Single substitutions in a minibinder directed at a Bradyrhizobium PaaI family thioesterase

The target was a PaaI family thioesterase from Bradyrhizobium.

Target sequence: MQSSSTTSEQNGDVPDGFVTVRNAGAFADRNGPLYLRLSDSTLGFCVSSAHCNPVGVCHGGWLGTFLDMQMPLTAMREGGLESQFLLTVSLSMDFLASGAKGSWVEGQATVLKRSKTLFFIQGLAVSGGVPLLRASGVYKMVPADRSRDVPKALK

Starting binder sequence: MSKITSYVAFRNPKSGGSSLVVELTSKDPSNKELIQAFIKALRKAVKVEWFEGDEDSEEFKEYYREVKFYKKLLKKNKVKLRTWAVPGSLEDN

The predicted pose of the binder on its target:
Amino acid sequence: MQSSSTTSEQNGDVPDGFVTVRNAGAFADRNGPLYLRLSDSTLGFCVSSAHCNPVGVCHGGWLGTFLDMQMPLTAMREGGLESQFLLTVSLSMDFLASGAKGSWVEGQATVLKRSKTLFFIQGLAVSGGVPLLRASGVYKMVPADRSRDVPKALK
Amino acid sequence: MSKITSYVAFRNPKSGGSSLVVELTSKDPSNKELIQAFIKALRKAVKVEWFEGDEDSEEFKEYYREVKFYKKLLKKNKVKLRTWAVPGSLEDN
Repeated sequence: MQSSSTTSEQNGDVPDGFVTVRNAGAFADRNGPLYLRLSDSTLGFCVSSAHCNPVGVCHGGWLGTFLDMQMPLTAMREGGLESQFLLTVSLSMDFLASGAKGSWVEGQATVLKRSKTLFFIQGLAVSGGVPLLRASGVYKMVPADRSRDVPKALK
Repeated sequence: MSKITSYVAFRNPKSGGSSLVVELTSKDPSNKELIQAFIKALRKAVKVEWFEGDEDSEEFKEYYREVKFYKKLLKKNKVKLRTWAVPGSLEDN
């Protein structure tokens, strides 16, 4: 297997503001690298051959999983440490356009409503201004003991 | 240019791989130095507490007092502080 010319190396460039997420669990690590922009909790990745079907386009199922990561992450940032554990209750998706190998894909998510136990979130996976996948999800917030999640120094 | 956001992240040694993100936002960019001073103080305190495990030491108590001092100044200057967590560890590209 030969990589194409400089295109595949250029496709590894990560936009300003993103840091690499490491050690985020075996699934995320195998399908990574994933990148995170902390200022708005946007996830991103570059479509590699490992994400693609034989035609060279990003597998729709991975795009779905990517948004299933993005939507709860957005809720975790908006909800703070109270929103640490979210379980997917429902997830629906519309596949809009193909993600080409080498392209940079970002998640976008908006929390539409938060009740006491639920987040209602919509999301987009976008590349070059073009929506690839639209999703909506409902996530249940699972109560957790947060006493060890904040250092005494910050209390 | 009129709004600034800064952050610091710490790998939480007790959570099995999450990072705590401390995010600071100000509508007044003149608060940049105050924000950096707070971040610097917080790094020192968290290092002793979380990574050296020495939160009962006089060293930690000194750093904690410094963090509290800057936290009070952040509030006085209307710098917003948000905490949240991310699975995994974070590193620059």

All structures and binding effects described here were computed rather than measured and, however plausible, remain predictions.

The first variant, Gly88Phe, left predicted affinity essentially unchanged from the starting design, which served as the initial baseline. In a loop near the binder's C-terminus, Gly88 had only grazed target Arg22, Asn23 and Ala24. The phenylalanine ring lay against target Val21, Ala24, Leu36 and Leu73, but binder Val86 lost its contact with Leu36, and binder Ser89 its hydrogen bond to the Arg22 backbone. The gains and losses may have cancelled, and glycine was retained.

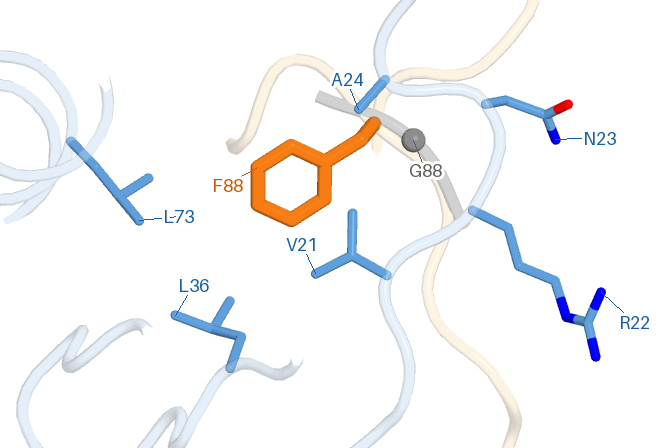
Gly88Phe near target Val21, Ala24, Leu36 and Leu73, with the old side chain in gray, the new one in orange and target residues in blue. These views use one predicted model apiece and draw its polar contacts as dashes; the text goes by what most predictions agree on, which may be fewer bonds.

Ser89Thr, in the same loop, also had no appreciable effect on predicted affinity and was not kept. Serine had paired its backbone with that of target Arg22 and made further hydrogen bonds to the Arg22 backbone and to Asn23. Threonine preserved only the backbone pairing, which suggested that the additional bonds contributed little.

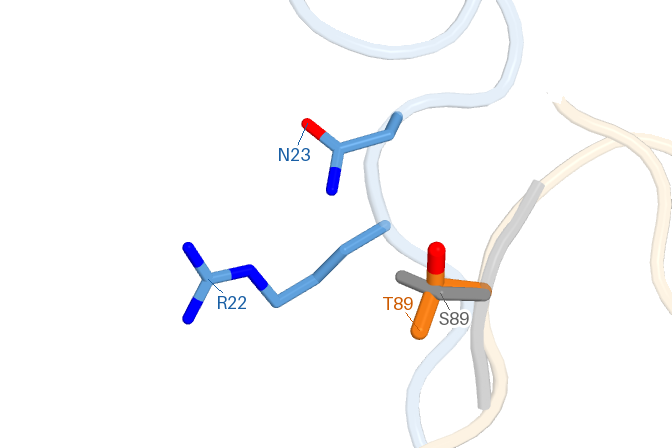
Ser89Thr with target Arg22 and Asn23.

Predicted affinity fell with Glu49Met, and the variant was discarded. From the binder's first helix, the glutamate had rested against target Pro151 and Lys152 and hydrogen-bonded to the backbone of Lys152 and Ala153. Methionine touched only Pro151, and binder Leu42 and Phe60 lost contact with Ala153. A carboxylate can accept hydrogen bonds from exposed backbone amides, and a largely nonpolar side chain was probably a poor replacement in that role.

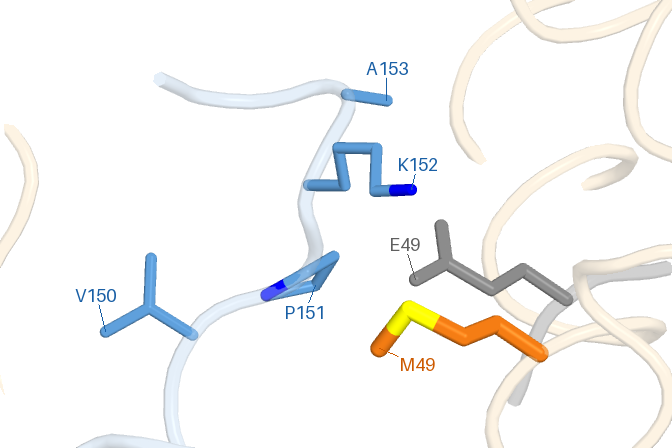
Glu49Met beside target Pro151, Lys152 and Ala153.

With Ala85Asn, in the binder's third strand, predicted affinity held steady. Alanine had made only marginal contact with the target, whereas asparagine lay against target Gln84 and hydrogen-bonded to it. Meanwhile, binder Leu20 lost contact with target Leu81. New polar contacts often do little more than replace bonds to water, which may have been the case here. The baseline was unchanged.

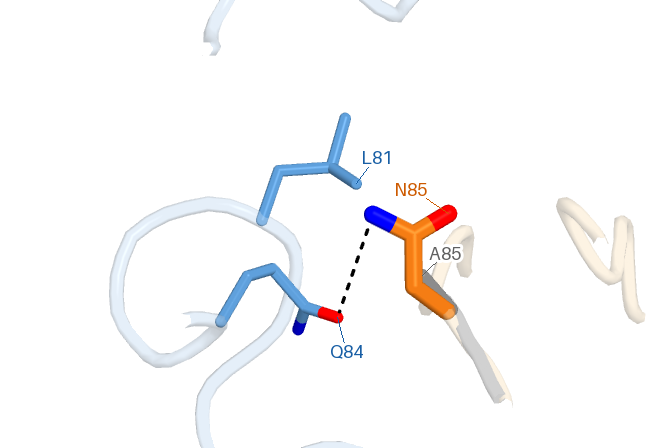
Ala85Asn with target Leu81 and Gln84.

Ala85His likewise neither raised nor lowered predicted affinity. The larger ring reached target Leu81, Arg146 and Asp149, all of which alanine had left largely untouched, but the contact between binder Leu20 and Leu81 was again lost. Position 85 appeared to accommodate different polar side chains without benefiting from them, and alanine stayed.

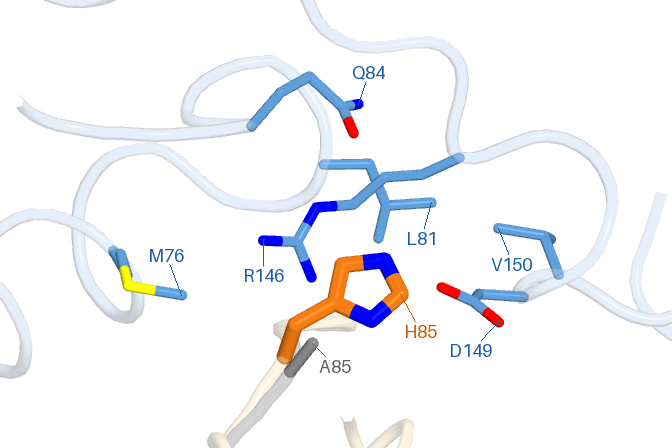
Ala85His among target Leu81, Arg146 and Asp149.

Asn93Val raised predicted affinity and became the new baseline. The binder's C-terminal asparagine had hydrogen-bonded to target Thr20 and the Phe18 backbone while touching Val19 and Tyr35. Valine gave up those bonds and nestled against target Val19 and Leu38, and binder Glu91 gained contact with Thr20. The gain came even though binder Ser89 also lost its extra hydrogen bonds. A nonpolar side chain probably suited this patch better because it could shield aliphatic surface without burying a polar group.

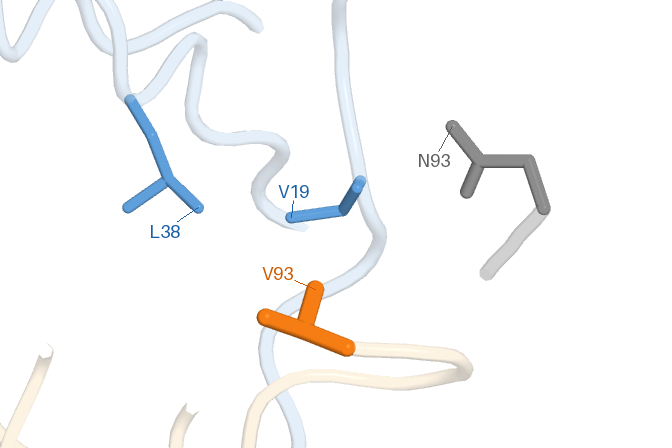
Asn93Val with target Val19 and Leu38, the old binder superimposed on the new pose.

On this baseline, Ala45Val made no real difference to predicted affinity. Like the alanine it replaced in the first helix, valine only brushed target Ala153. Binder Tyr64, Val67 and Lys68 picked up contacts with target Lys152 or Ala153, to no evident benefit. Valine was perhaps too short to engage the target from this position, and it was not adopted.

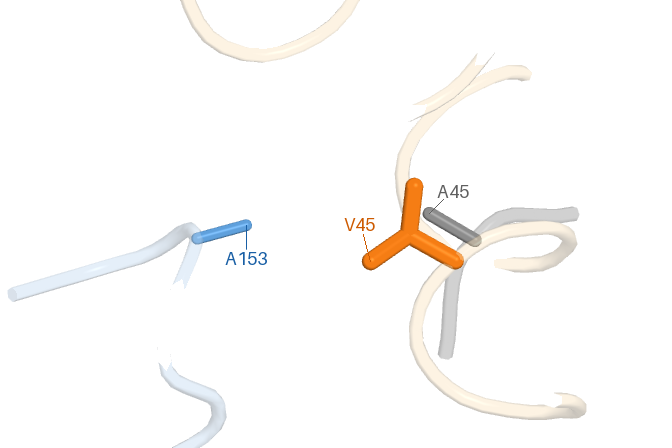
Ala45Val opposite target Ala153.

Leu20Lys lowered predicted affinity and was set aside. In the binder's second strand, leucine had contacted the nonpolar target residues Leu81 and Pro151. Lysine instead formed a salt bridge with target Glu82 and lay along Val150 and Leu154, while binder Thr83 lost contact with Leu81. The ion pair probably did not repay the cost of bringing a charge into these largely hydrophobic surroundings.

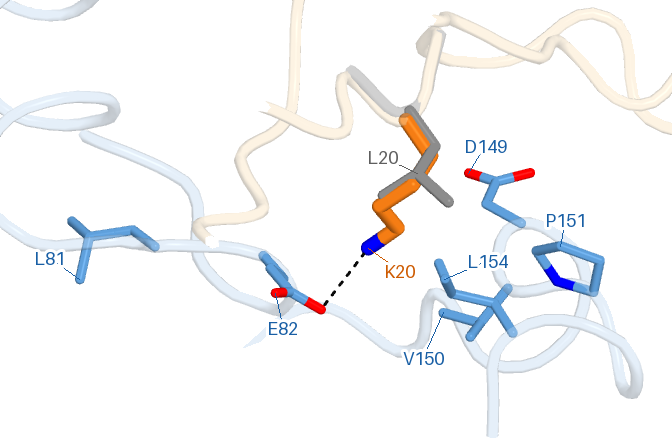
Leu20Lys with target Leu81, Glu82, Val150, Pro151 and Leu154.

Predicted affinity stayed level after Trp50Tyr. The tryptophan, in the first helix, had covered target Asp149, Val150 and Pro151. Tyrosine kept only the Pro151 contact of that set but added a hydrogen bond to the Arg148 backbone. Aromatic rings stack well on proline, and preserving that arrangement may have been sufficient. Tryptophan remained in the baseline.

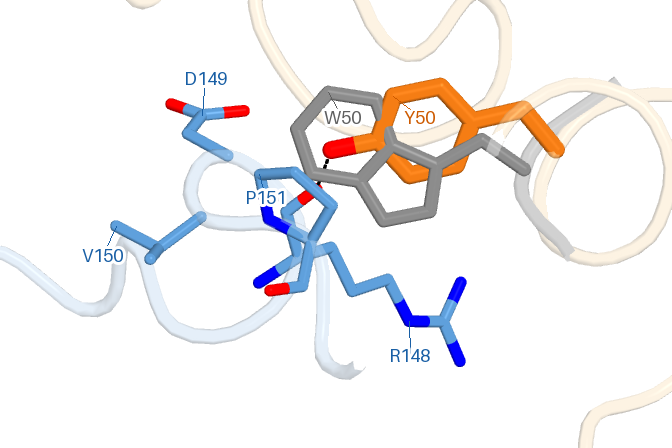
Trp50Tyr against target Arg148, Asp149, Val150 and Pro151.

The binder loop substitution Asn12His was neutral for predicted affinity and was not carried forward. In the baseline model, asparagine had been only loosely associated with target Asp149, and histidine was similarly loose against Arg148. A new hydrogen bond from binder Arg11 to the target Asn23 backbone brought no detectable advantage. Position 12 seemed peripheral to the interface.

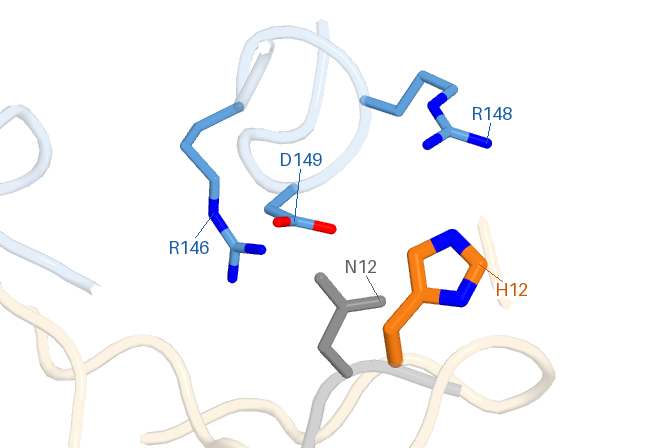
Asn12His near target Arg146, Arg148 and Asp149.

Glu23His produced a fall in predicted affinity, so glutamate was kept. From the second strand, it had formed a salt bridge with Arg77 on a target helix. Histidine lost this pairing and leaned on target Leu38 instead. The variant removed a charge and introduced a ring at the same time, so the loss could not be assigned to the salt bridge alone. The imidazole may simply have fitted the site poorly.

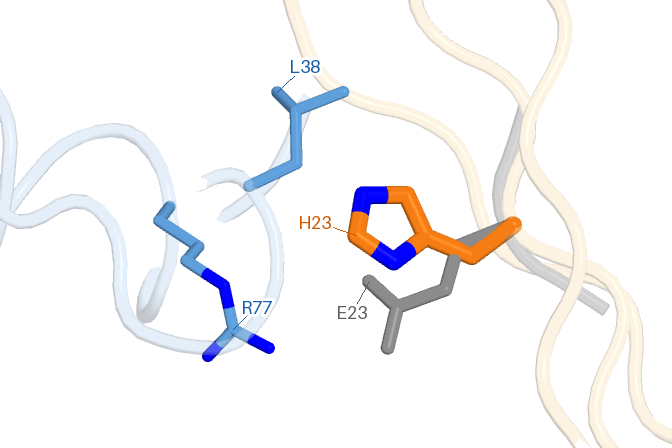
Glu23His with target Leu38 and Arg77.

Predicted affinity also dropped with Trp84Tyr, which was rejected. The tryptophan in the third strand had spanned target Leu38, Ser41 and Arg77, whereas tyrosine contacted only Arg77. The broad indole was probably needed to lie against the arginine while also reaching the neighbouring target loop, something the smaller ring did not achieve.

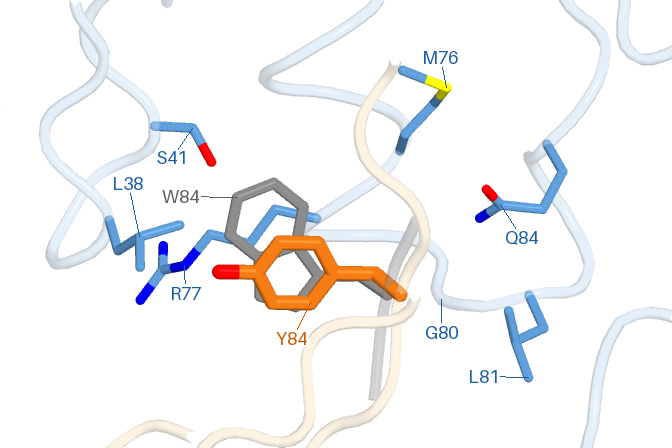
Trp84Tyr with target Leu38, Ser41 and Arg77.

With Ala45Phe, predicted affinity rose, and the variant replaced the baseline. Where alanine, and valine before, had scarcely reached target Ala153, phenylalanine lay across Pro151, Lys152 and Ala153. Nearby contacts rearranged: binder Leu20 shifted from target Leu81 and Pro151 to Val150, and binder Glu49 lost its bond to the Ala153 backbone. Binder Asn12 and Ser15 gained hydrogen bonds to target Arg148 and Asp149, but these had also appeared in variants that did not improve. The likelier explanation was that the ring was long and flat enough to fill a gap against the target's C-terminal segment.

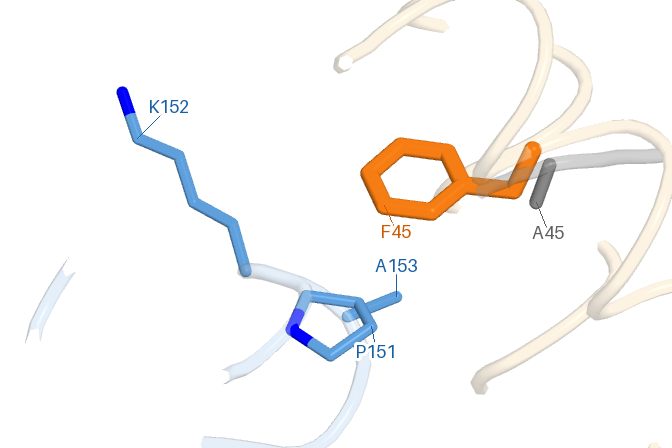
Ala45Phe against target Pro151, Lys152 and Ala153.

Trp50Phe left predicted affinity about where the updated baseline had put it. Phenylalanine gave up tryptophan's contacts with target Asp149 and Val150 but stayed on Pro151. Together with the tyrosine variant, this suggested that a ring against the proline was enough and that neither the indole nor a hydroxyl was required. The substitution was not retained.

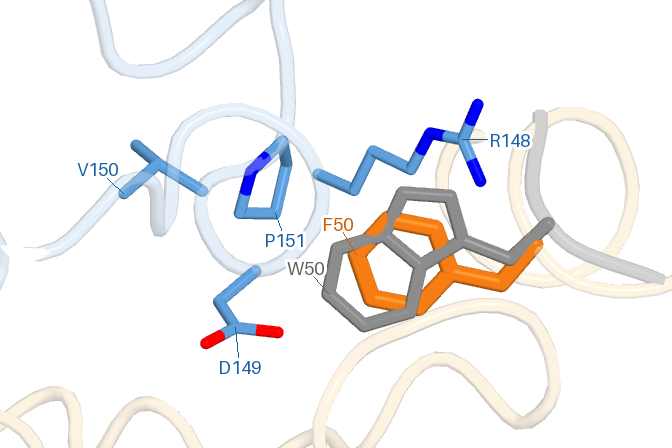
Trp50Phe with target Asp149, Val150 and Pro151.

A decline in predicted affinity followed Val46Leu, and valine was kept. Both residues contacted target Pro151 from the first helix, so the direct contact did not explain the result. Elsewhere, binder Leu20 moved from target Val150 back to Leu81, and the bonds from binder Asn12 and Ser15 to target Arg148 and Asp149 disappeared. The longer side chain may have nudged the target's C-terminal segment out of a close fit.

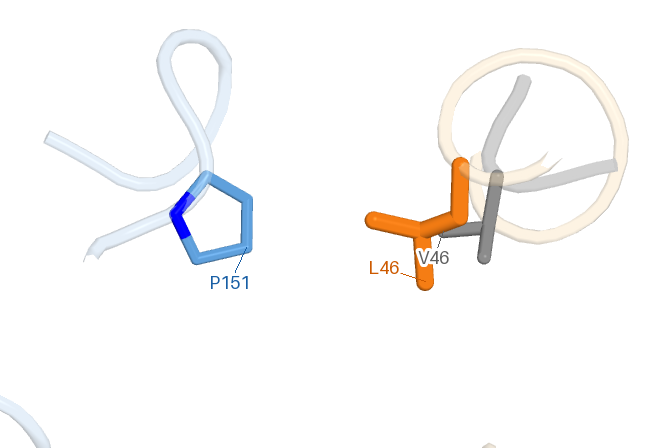
Val46Leu beside target Pro151.

For Lys68Val, in the binder's second helix, predicted affinity was effectively the same as the baseline's. Lysine had touched target Ala153 and hydrogen-bonded to the backbone of Ala153 and Lys155, while valine hardly reached Ala153. Bonds from a flexible lysine to the very end of the target chain were apparently worth little. Lysine was left in place.

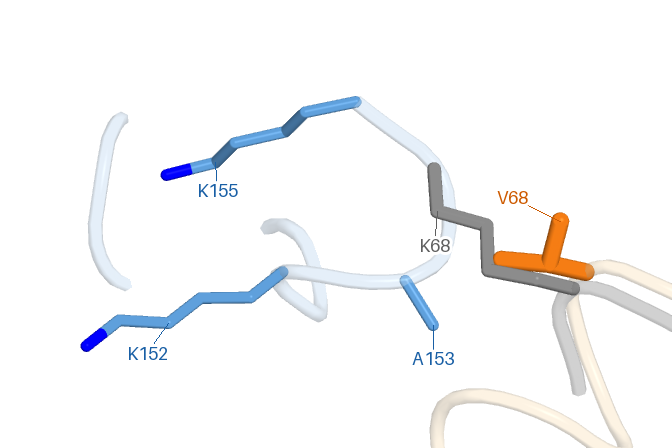
Lys68Val near target Lys152, Ala153 and Lys155.

Glu23Gln did not noticeably alter predicted affinity and was not adopted. The salt bridge with target Arg77 was lost, and glutamine remained only at the edge of contact with the arginine. The charge therefore seemed dispensable, at least on this baseline. Since glutamine closely matches glutamate in shape, the earlier fall with histidine more probably reflected the ring's fit than the missing ion pair.

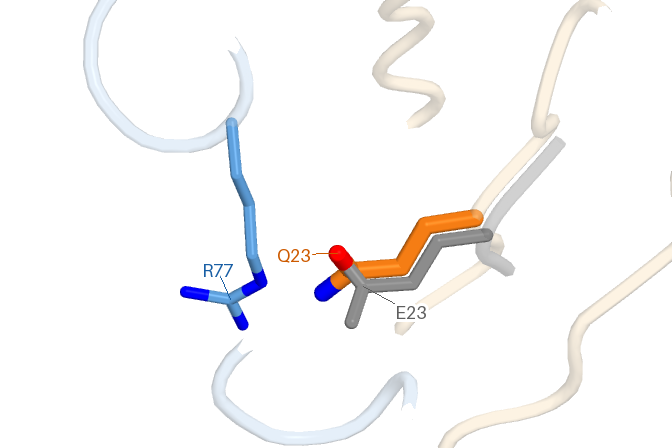
Glu23Gln with target Arg77.

Leu90Asn caused predicted affinity to fall sharply, and it was discarded. In the binder's C-terminal loop, leucine had rested on Val19 and Val21 of a target strand. Asparagine made no stable contact with the target, and neighbouring binder Glu91 lost both its backbone pairing and its packing with target Thr20. The leucine probably served as a hydrophobic anchor that held the binder's tail along the strand, a role that a small polar amide could not fill.

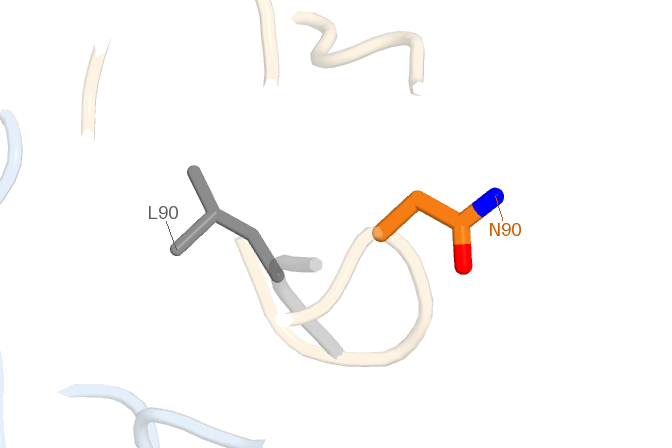
Leu90Asn, with the old binder superimposed on the new pose and no target residue near enough to be drawn.

The best design overall was Ala45Phe+Asn93Val. Its predicted affinity was far higher than that of the starting design, and its interface was modelled with confidence.

Final binder sequence: MSKITSYVAFRNPKSGGSSLVVELTSKDPSNKELIQAFIKALRKFVKVEWFEGDEDSEEFKEYYREVKFYKKLLKKNKVKLRTWAVPGSLEDV

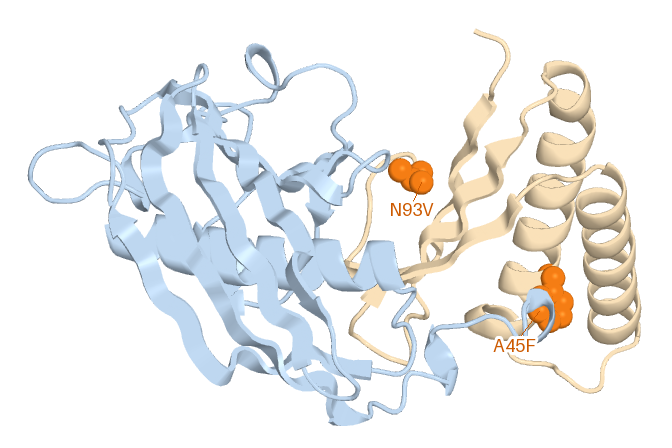
The final complex, with the target in pale blue, the binder in pale orange and the side chains at positions 45 and 93 as orange spheres.

Taken together, the predictions favored well-fitted nonpolar contact at both ends of the target chain. Around target Val19, Val21 and Leu38, they favored aliphatic residues on the binder's tail, above all Leu90 and also Val93, with the backbones of binder residues 89 and 91 paired to the target strand. Around target Val150 to Leu154, they favored phenylalanine at binder position 45, compact valine at 46, any of the aromatic residues tested at 50, leucine at 20, and glutamate at 49 to engage the target backbone. Near target Arg77, the models preferred the full tryptophan ring at binder position 84 and accepted either glutamate or glutamine at 23.

The predictions disfavored asparagine at binder position 90, lysine at 20, methionine at 49, leucine at 46, histidine at 23 and tyrosine at 84. The substitutions at 12, 68, 85, 88 and 89 mattered little. Additional hydrogen bonds or salt bridges did not reliably raise predicted affinity, whereas both gains came from placing a suitably sized hydrophobic side chain against nonpolar target surface.